An arginine on one helix of the target, an anti-sigma factor antagonist, stood out at the binding site, where its charged side chain lay beside a patch of cysteines and leucines. The binder was a nanobody of 116 residues. All complexes described here were modelled, and the outcomes drawn from them are predictions, not measurements.

Target sequence: MTPESDDRAPEPPAANPYARTRVDGGFTVVAAAGELDLATAGFLAEHLDAATATARPDVLVDLRGVEFFDCSGLRVLCRADSRAREQGGRLRVVTDDPRLHRLLRATGLWARFTPLPAIPRAQ

Starting nanobody: QLQLVESGGGLVQAGGSMRLSCAASGSISSTLAGWHRQAPGKQRELVAAILDKITSDDDSVKGRFTISRDNTKNTVYLQMNSLKVEDTAVYYCARLDYYKAEWDYWGQGTQVTVSS

The two are predicted to dock like this:
Amino acid sequence: MTPESDDRAPEPPAANPYARTRVDGGFTVVAAAGELDLATAGFLAEHLDAATATARPDVLVDLRGVEFFDCSGLRVLCRADSRAREQGGRLRVVTDDPRLHRLLRATGLWARFTPLPAIPRAQ
Amino acid sequence: QLQLVESGGGLVQAGGSMRLSCAASGSISSTLAGWHRQAPGKQRELVAAILDKITSDDDSVKGRFTISRDNTKNTVYLQMNSLKVEDTAVYYCARLDYYKAEWDYWGQGTQVTVSS
Repeated sequence: MTPESDDRAPEPPAANPYARTRVDGGFTVVAAAGELDLATAGFLAEHLDAATATARPDVLVDLRGVEFFDCSGLRVLCRADSRAREQGGRLRVVTDDPRLHRLLRATGLWARFTPLPAIPRAQ
Repeated sequence: QLQLVESGGGLVQAGGSMRLSCAASGSISSTLAGWHRQAPGKQRELVAAILDKITSDDDSVKGRFTISRDNTKNTVYLQMNSLKVEDTAVYYCARLDYYKAEWDYWGQGTQVTVSS
């Protein structure tokens, strides 16, 4: 069964080797894994498109399972962030990888995503 | 090997506008490009970066500077409006190395001087 209209919250896509979506304490959590490059970033994009298709989305992208991340992965994250903002919501990322921290700082995207070291608790 | 050449700098009055160009000797369409600047006695700092249509910019230039790219010309632009004396610096074009997460392939720089 697929979602039937724009007014209905979409069901999460089926998990794949690169992305899995769940709801956790009021957040939509999209866990990314593996190598995210030109060939694979679309699998993550499918999940993020669904996660940002609702009003006022509150999305956490968990990047801690990502082994490699290039411009294709960054493009997918930026598109999803823009979609979340357009819907009046937000997108945040979870990573403690020093390389991804350097990438976000070097590109001027640190403030936009402000990486979290772990999934926050709803308290 | 990739070479980047900046142009378009010079003297401009405060409140004025200027466009910088960064010509690349090879394709930059799959890379993240950026403009940096270094004022006398200060560290080089990122001004703006671009990947396809996705851009980022420093708070100090937000709303005043616009980075853009023409992939058919292998050229990155920086449109600078409402220039302030504080914008006086040497402006550098660079490409990001995703593996190192560092800017590499720097141009020689172009001087921008904003007079009051």

Numbering runs sequentially along each chain, not by an antibody scheme. At the start, that arginine, R75, formed a salt bridge with binder D52 in CDR2, while CDR3 lay against target D70, C71, R99, R102, L103 and A106. Each step applied one or more edits to the incumbent, the best binder so far.

Step 1 made I54M in CDR2, where the isoleucine had rested on target R75 and C78. The edit was predicted to be harmless but no help, and was not kept. Methionine touched target C78 and L109, apparently trading one hydrophobic contact for another.

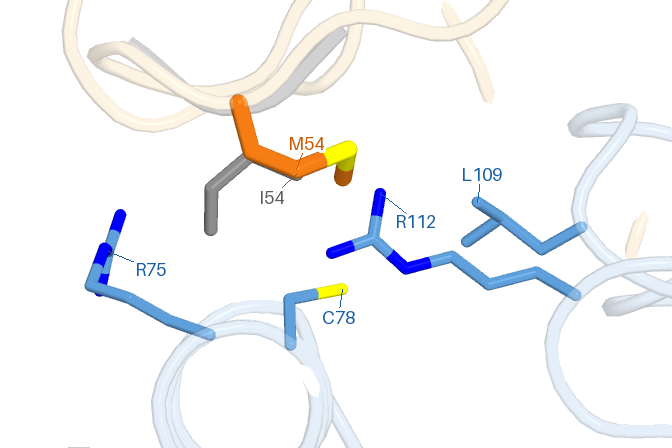
I54M near target R75, C78, L109 and R112, with the old side chain gray, the new one orange and target residues blue. In every panel, a dashed line is a polar contact in that particular model; the text follows the consensus of the predictions, so the two can differ.

Step 2 combined L51Y, D52W, T55Q and S56L in CDR2. L51 had touched target C71, D52 had paired with R75, T55 had no steady partner, and S56 had hydrogen-bonded to the target backbone at T107. The variant was predicted to bind worse and was dropped. It had no reliable modelled placement, so the loss of two polar anchors was only a possible cause.

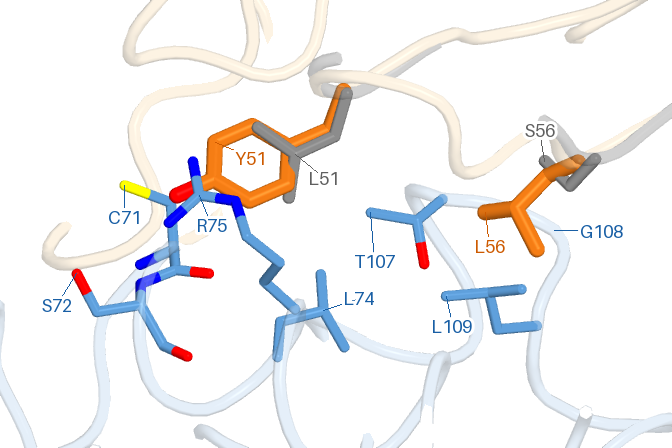
L51Y and S56L laid onto the earlier pose, near target C71, R75, T107 and G108.

Step 3 made Y98F in CDR3. The tyrosine had lain against target D70, C71 and L103, with a backbone hydrogen bond to target R99. This design came out ahead in the prediction and became the incumbent. Phenylalanine lacked that bond but kept the packing and added target L74, suggesting that a ring without the hydroxyl better suited this largely nonpolar patch.

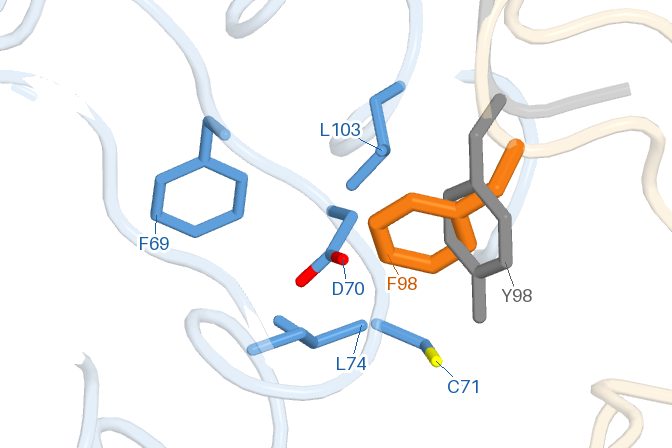
Y98F among target F69, D70, C71, L74 and L103.

Step 4 introduced L32F in CDR1, replacing a leucine that touched target T107. The modelled interaction got stronger, and the edit was carried forward. The ring reached both T107 and L74 on the target, while binder L51 lost its contact with L74. The larger side chain probably filled the space between the two helices more fully.

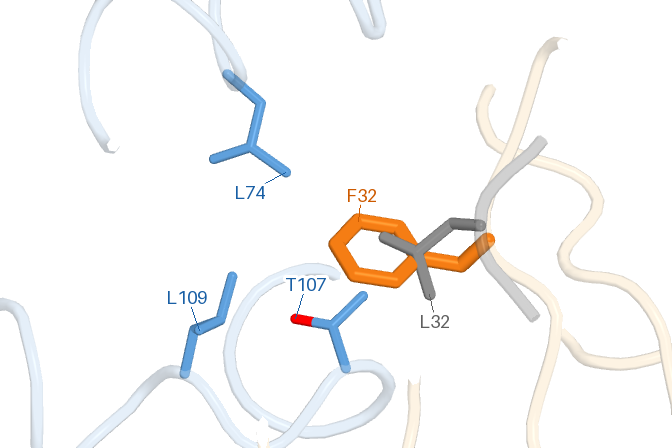
L32F beside target L74, T107 and L109.

Step 5 combined L51I, L96D, F98W and A101V. On the target, L51 had contacted C71 and R75, L96 had grazed L103, A106 and T107, F98 had covered the patch around C71, and A101 had met R102 and L103. The set was predicted to be very harmful and was discarded. No dependable pose emerged; a charge near nonpolar residues or crowding by larger side chains may have contributed.

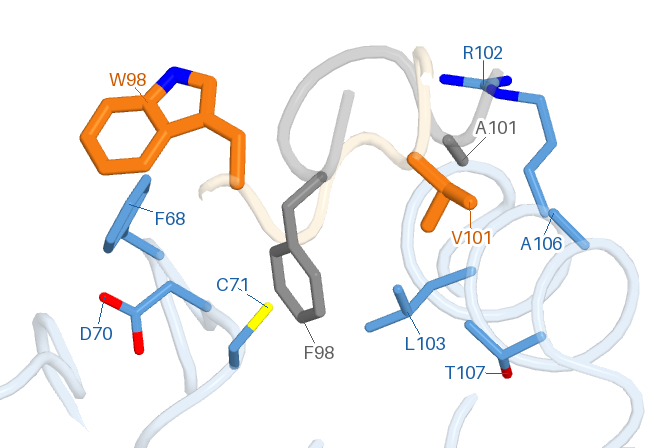
F98W and A101V with target F68, D70, C71, R102 and L103.

Step 6 tried F32Y on the ring that lay against target L74 and T107. The prediction was about level, so F32 stayed. Tyrosine contacted target C71 instead, and binder L51 shifted from target C71 and R75 to T107. The hydroxyl seemed to be accommodated by a reshuffling of contacts with no net gain.

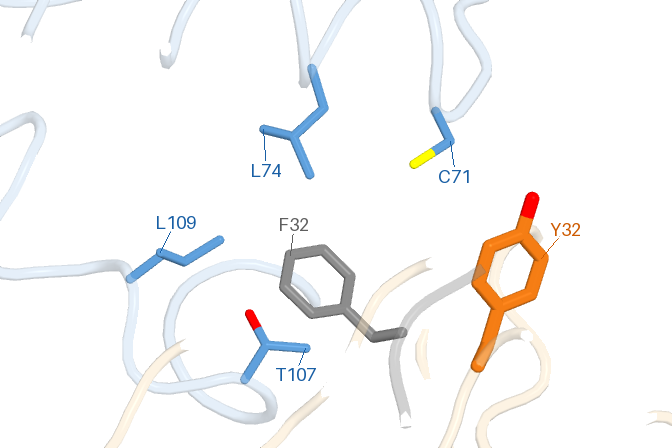
F32Y near target C71, L74, T107 and L109.

Step 7 made L51D, at a leucine resting on target C71 and R75. The variant was predicted to bind far worse and was set aside. Aspartate formed a salt bridge with R75 but left C71, and binder L46 lost target T107. The new ion pair probably could not repay the cost of stripping water from a carboxylate and giving up nonpolar packing.

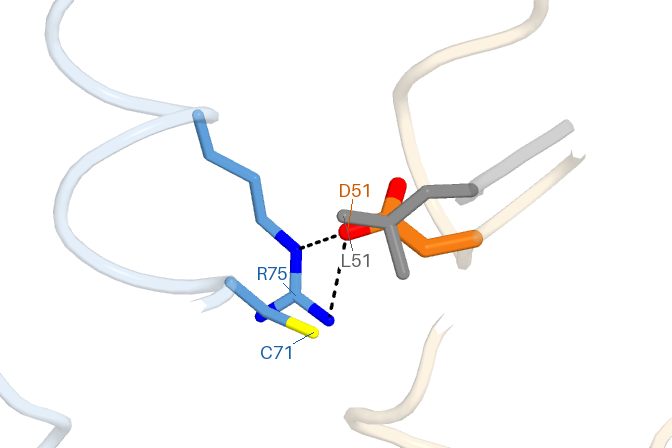
L51D beside target C71 and R75.

Step 8 brought together S30D, T55I, S56T and Y99R. S30 had brushed target C71 and R75, T55 had no stable contact, S56 had engaged target T107 and G108, and Y99 had leaned on target F68. The combination was predicted to be helpful, and all four edits entered the incumbent. T56 kept the hydrogen bond to the T107 backbone and packed against target T107, G108 and L109. Binder D30 and I55 made little or no contact, binder R99 stayed on F68, and binder K100 gained a backbone hydrogen bond to target R102. Threonine's extra methyl group was a plausible contributor, although no edit was tested alone.

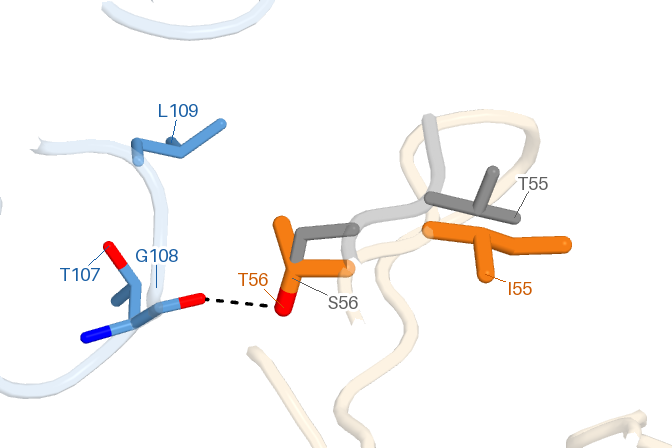
S56T and T55I with target T107, G108 and L109.

Step 9 applied F32Q, A49S, I54E and F98K. On the target, F32 had touched L74, T107 and L109, A49 had skimmed T107, I54 had met R75 and C78, and F98 had covered D70, C71, L74 and L103. The design came out far behind in the prediction and was dropped. It could not be placed with confidence, perhaps because so much of its hydrophobic face had turned polar.

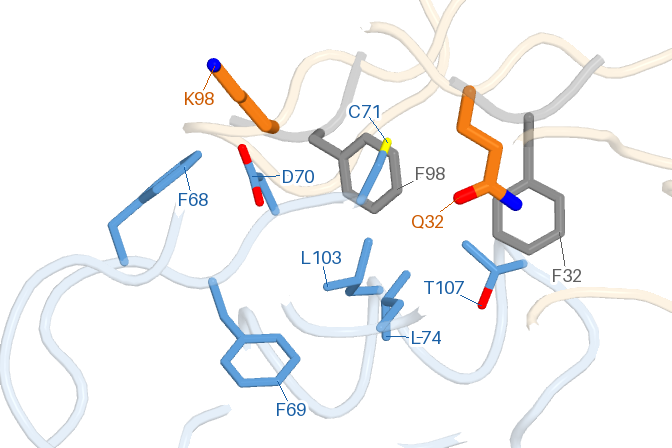
F98K and F32Q with target D70, C71, L74, L103 and T107.

Step 10 paired D52E with T56V, altering the residues that bridged to target R75 and hydrogen-bonded to target T107. The modelled interaction got much weaker, and the incumbent stood. Glutamate retained the salt bridge, whereas valine, which has no hydroxyl, lost the hydrogen bond and touched only target G108 and L109. That loss was the likelier cause, though the longer acid could also have fitted poorly.

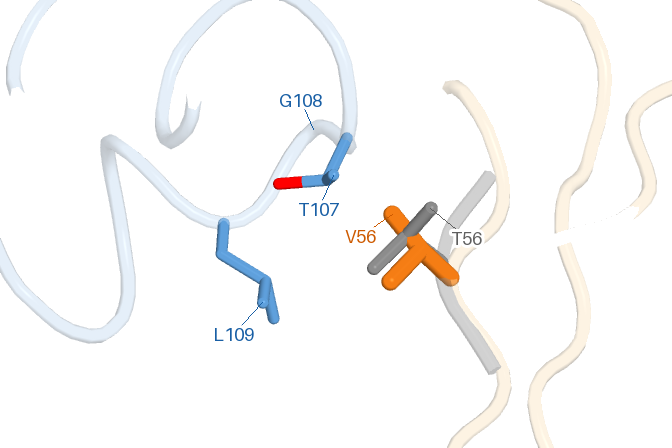
T56V beside target T107, G108 and L109.

Step 11 made I54F and F98R, where isoleucine had contacted target R75 and C78 and phenylalanine the patch around target C71 and L103. Predicted binding was far worse, and neither edit was kept. In a changed pose, F54 met target C78 and R79, while R98 touched target L38 and hydrogen-bonded to S72. Its departure suggested that the patch did not readily accept a charge.

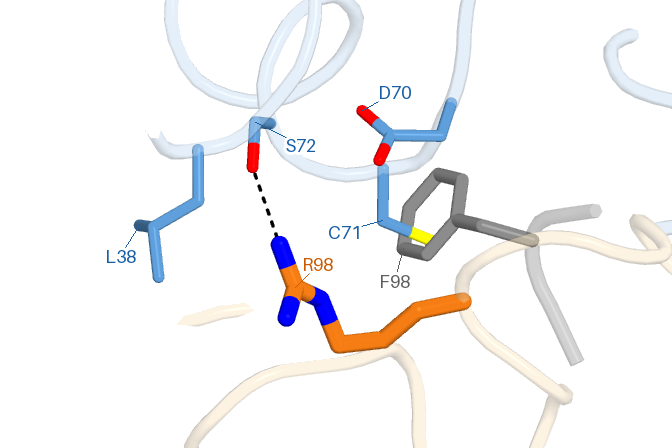
F98R with target L38, D70, C71 and S72, the old binder laid onto the new pose.

Step 12 combined D57Y, at a CDR2 position with no steady contact, and L96I, at a CDR3 leucine touching target T107. The variant was predicted to bind better and became the incumbent. Y57 found no lasting partner, but I96 reached target L103 as well as T107. Binder I54 also gained target L109, while F98 lost target L74. Isoleucine's branching may have fitted the helix better, though an indirect effect of Y57 remained possible.

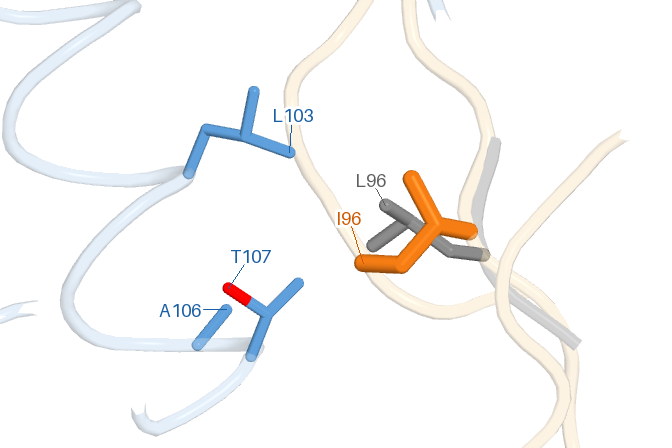
L96I near target L103, A106 and T107.

Step 13 tested D52W and K100Q. The aspartate had paired with target R75, and the lysine had made a backbone hydrogen bond to target R102. Together the edits were predicted to be harmful and were not retained. Glutamine preserved the backbone bond, while tryptophan lay against target C71 and R75. Its packing probably did not make up for the missing salt bridge.

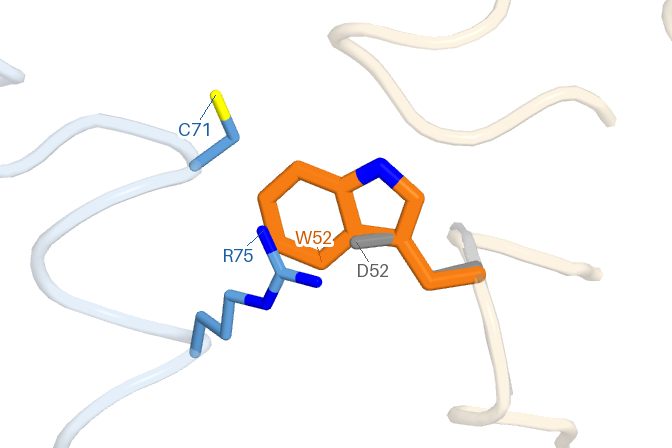
D52W beside target C71 and R75.

Step 14 made S29I, A33M, K100R and W103T. S29 and K100 had formed backbone hydrogen bonds to target R75 and R102, respectively, A33 had no regular partner, and W103 had packed against target A106 and bonded to its backbone. The variant came out behind in the prediction and was dropped. None of the new residues made more than a glancing contact, and a new salt bridge from binder D30 to target R75 apparently did not compensate.

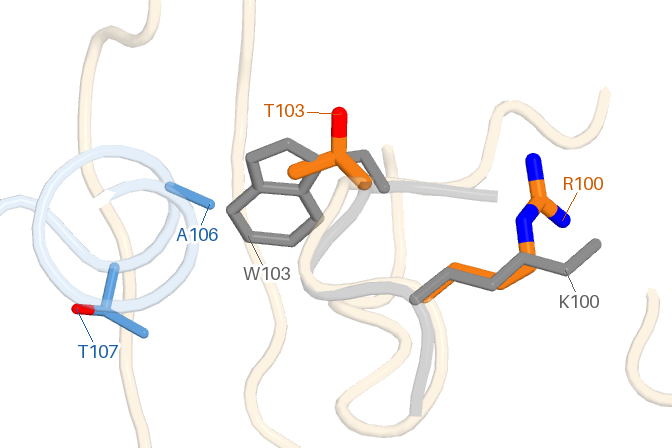
W103T and K100R with target A106 and T107.

Step 15 changed only the tryptophan on target A106, through W103N. The modelled interaction got weaker, so W103 stayed. Asparagine scarcely reached A106, and binder L46 lost target T107, although binder D30 again paired with R75. Like threonine, asparagine was probably too short to supply the indole's packing and hydrogen bond.

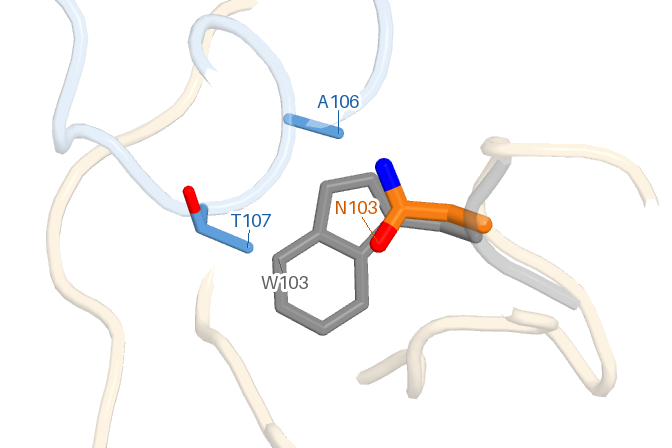
W103N near target A106 and T107.

Step 16 made K100R alone, at the lysine with a backbone hydrogen bond to target R102. Predicted binding was about the same, and the incumbent was retained. The bond persisted, consistent with a contact that depended little on the side chain.

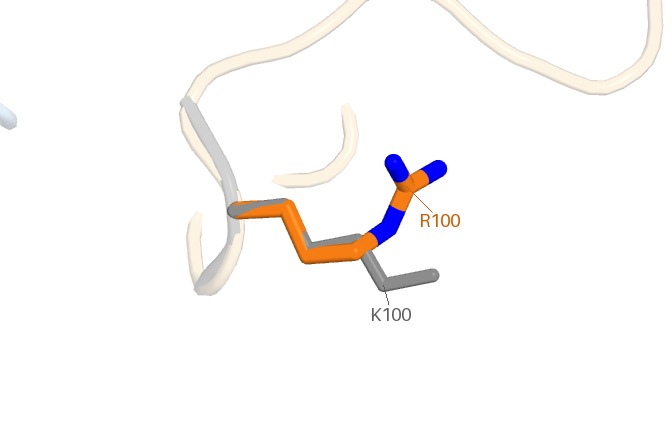
K100R, with no target residue close enough to be drawn.

The best design was the one from step 12, carrying S30D, L32F, T55I, S56T, D57Y, L96I, Y98F and Y99R. It was predicted to bind far better than the start, with a confidently modelled interface. In that model, binder R99 also formed a salt bridge with target E35.

Final nanobody: QLQLVESGGGLVQAGGSMRLSCAASGSISDTFAGWHRQAPGKQRELVAAILDKIITYDDSVKGRFTISRDNTKNTVYLQMNSLKVEDTAVYYCARIDFRKAEWDYWGQGTQVTVSS

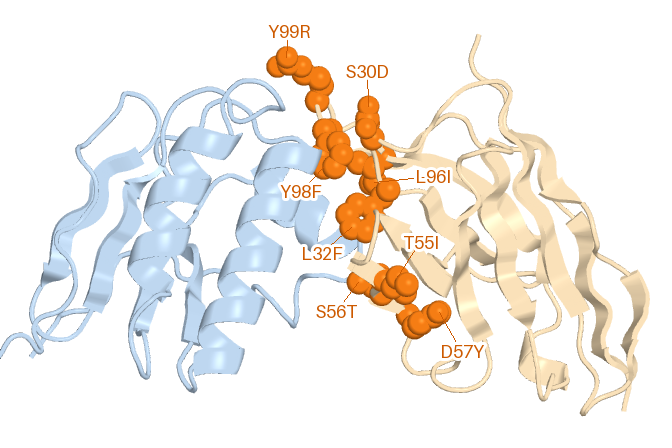
The final complex, with the target pale blue, the binder pale orange and side chains that differ from the start as orange spheres.

Overall, the predictions favored a hydrophobic centre on the binder, set against target C71, L74, L103 and T107. It comprised phenylalanine at 98, an aromatic ring at 32, leucine at 51 and, less certainly, isoleucine at 96, with isoleucine or methionine at 54 covering target C78. Around it they favored three polar anchors: aspartate at 52 for target R75, a small hydroxyl-bearing residue such as threonine at 56 for the target backbone at T107, and tryptophan at 103 for target A106. The evidence for 52, 56 and 96 came only from combined edits, and binder position 100 accepted either lysine or arginine. The predictions disfavored an acid at 51, a short side chain at 103, and combinations that put charge into the hydrophobic centre or removed an anchor, even when a new salt bridge formed.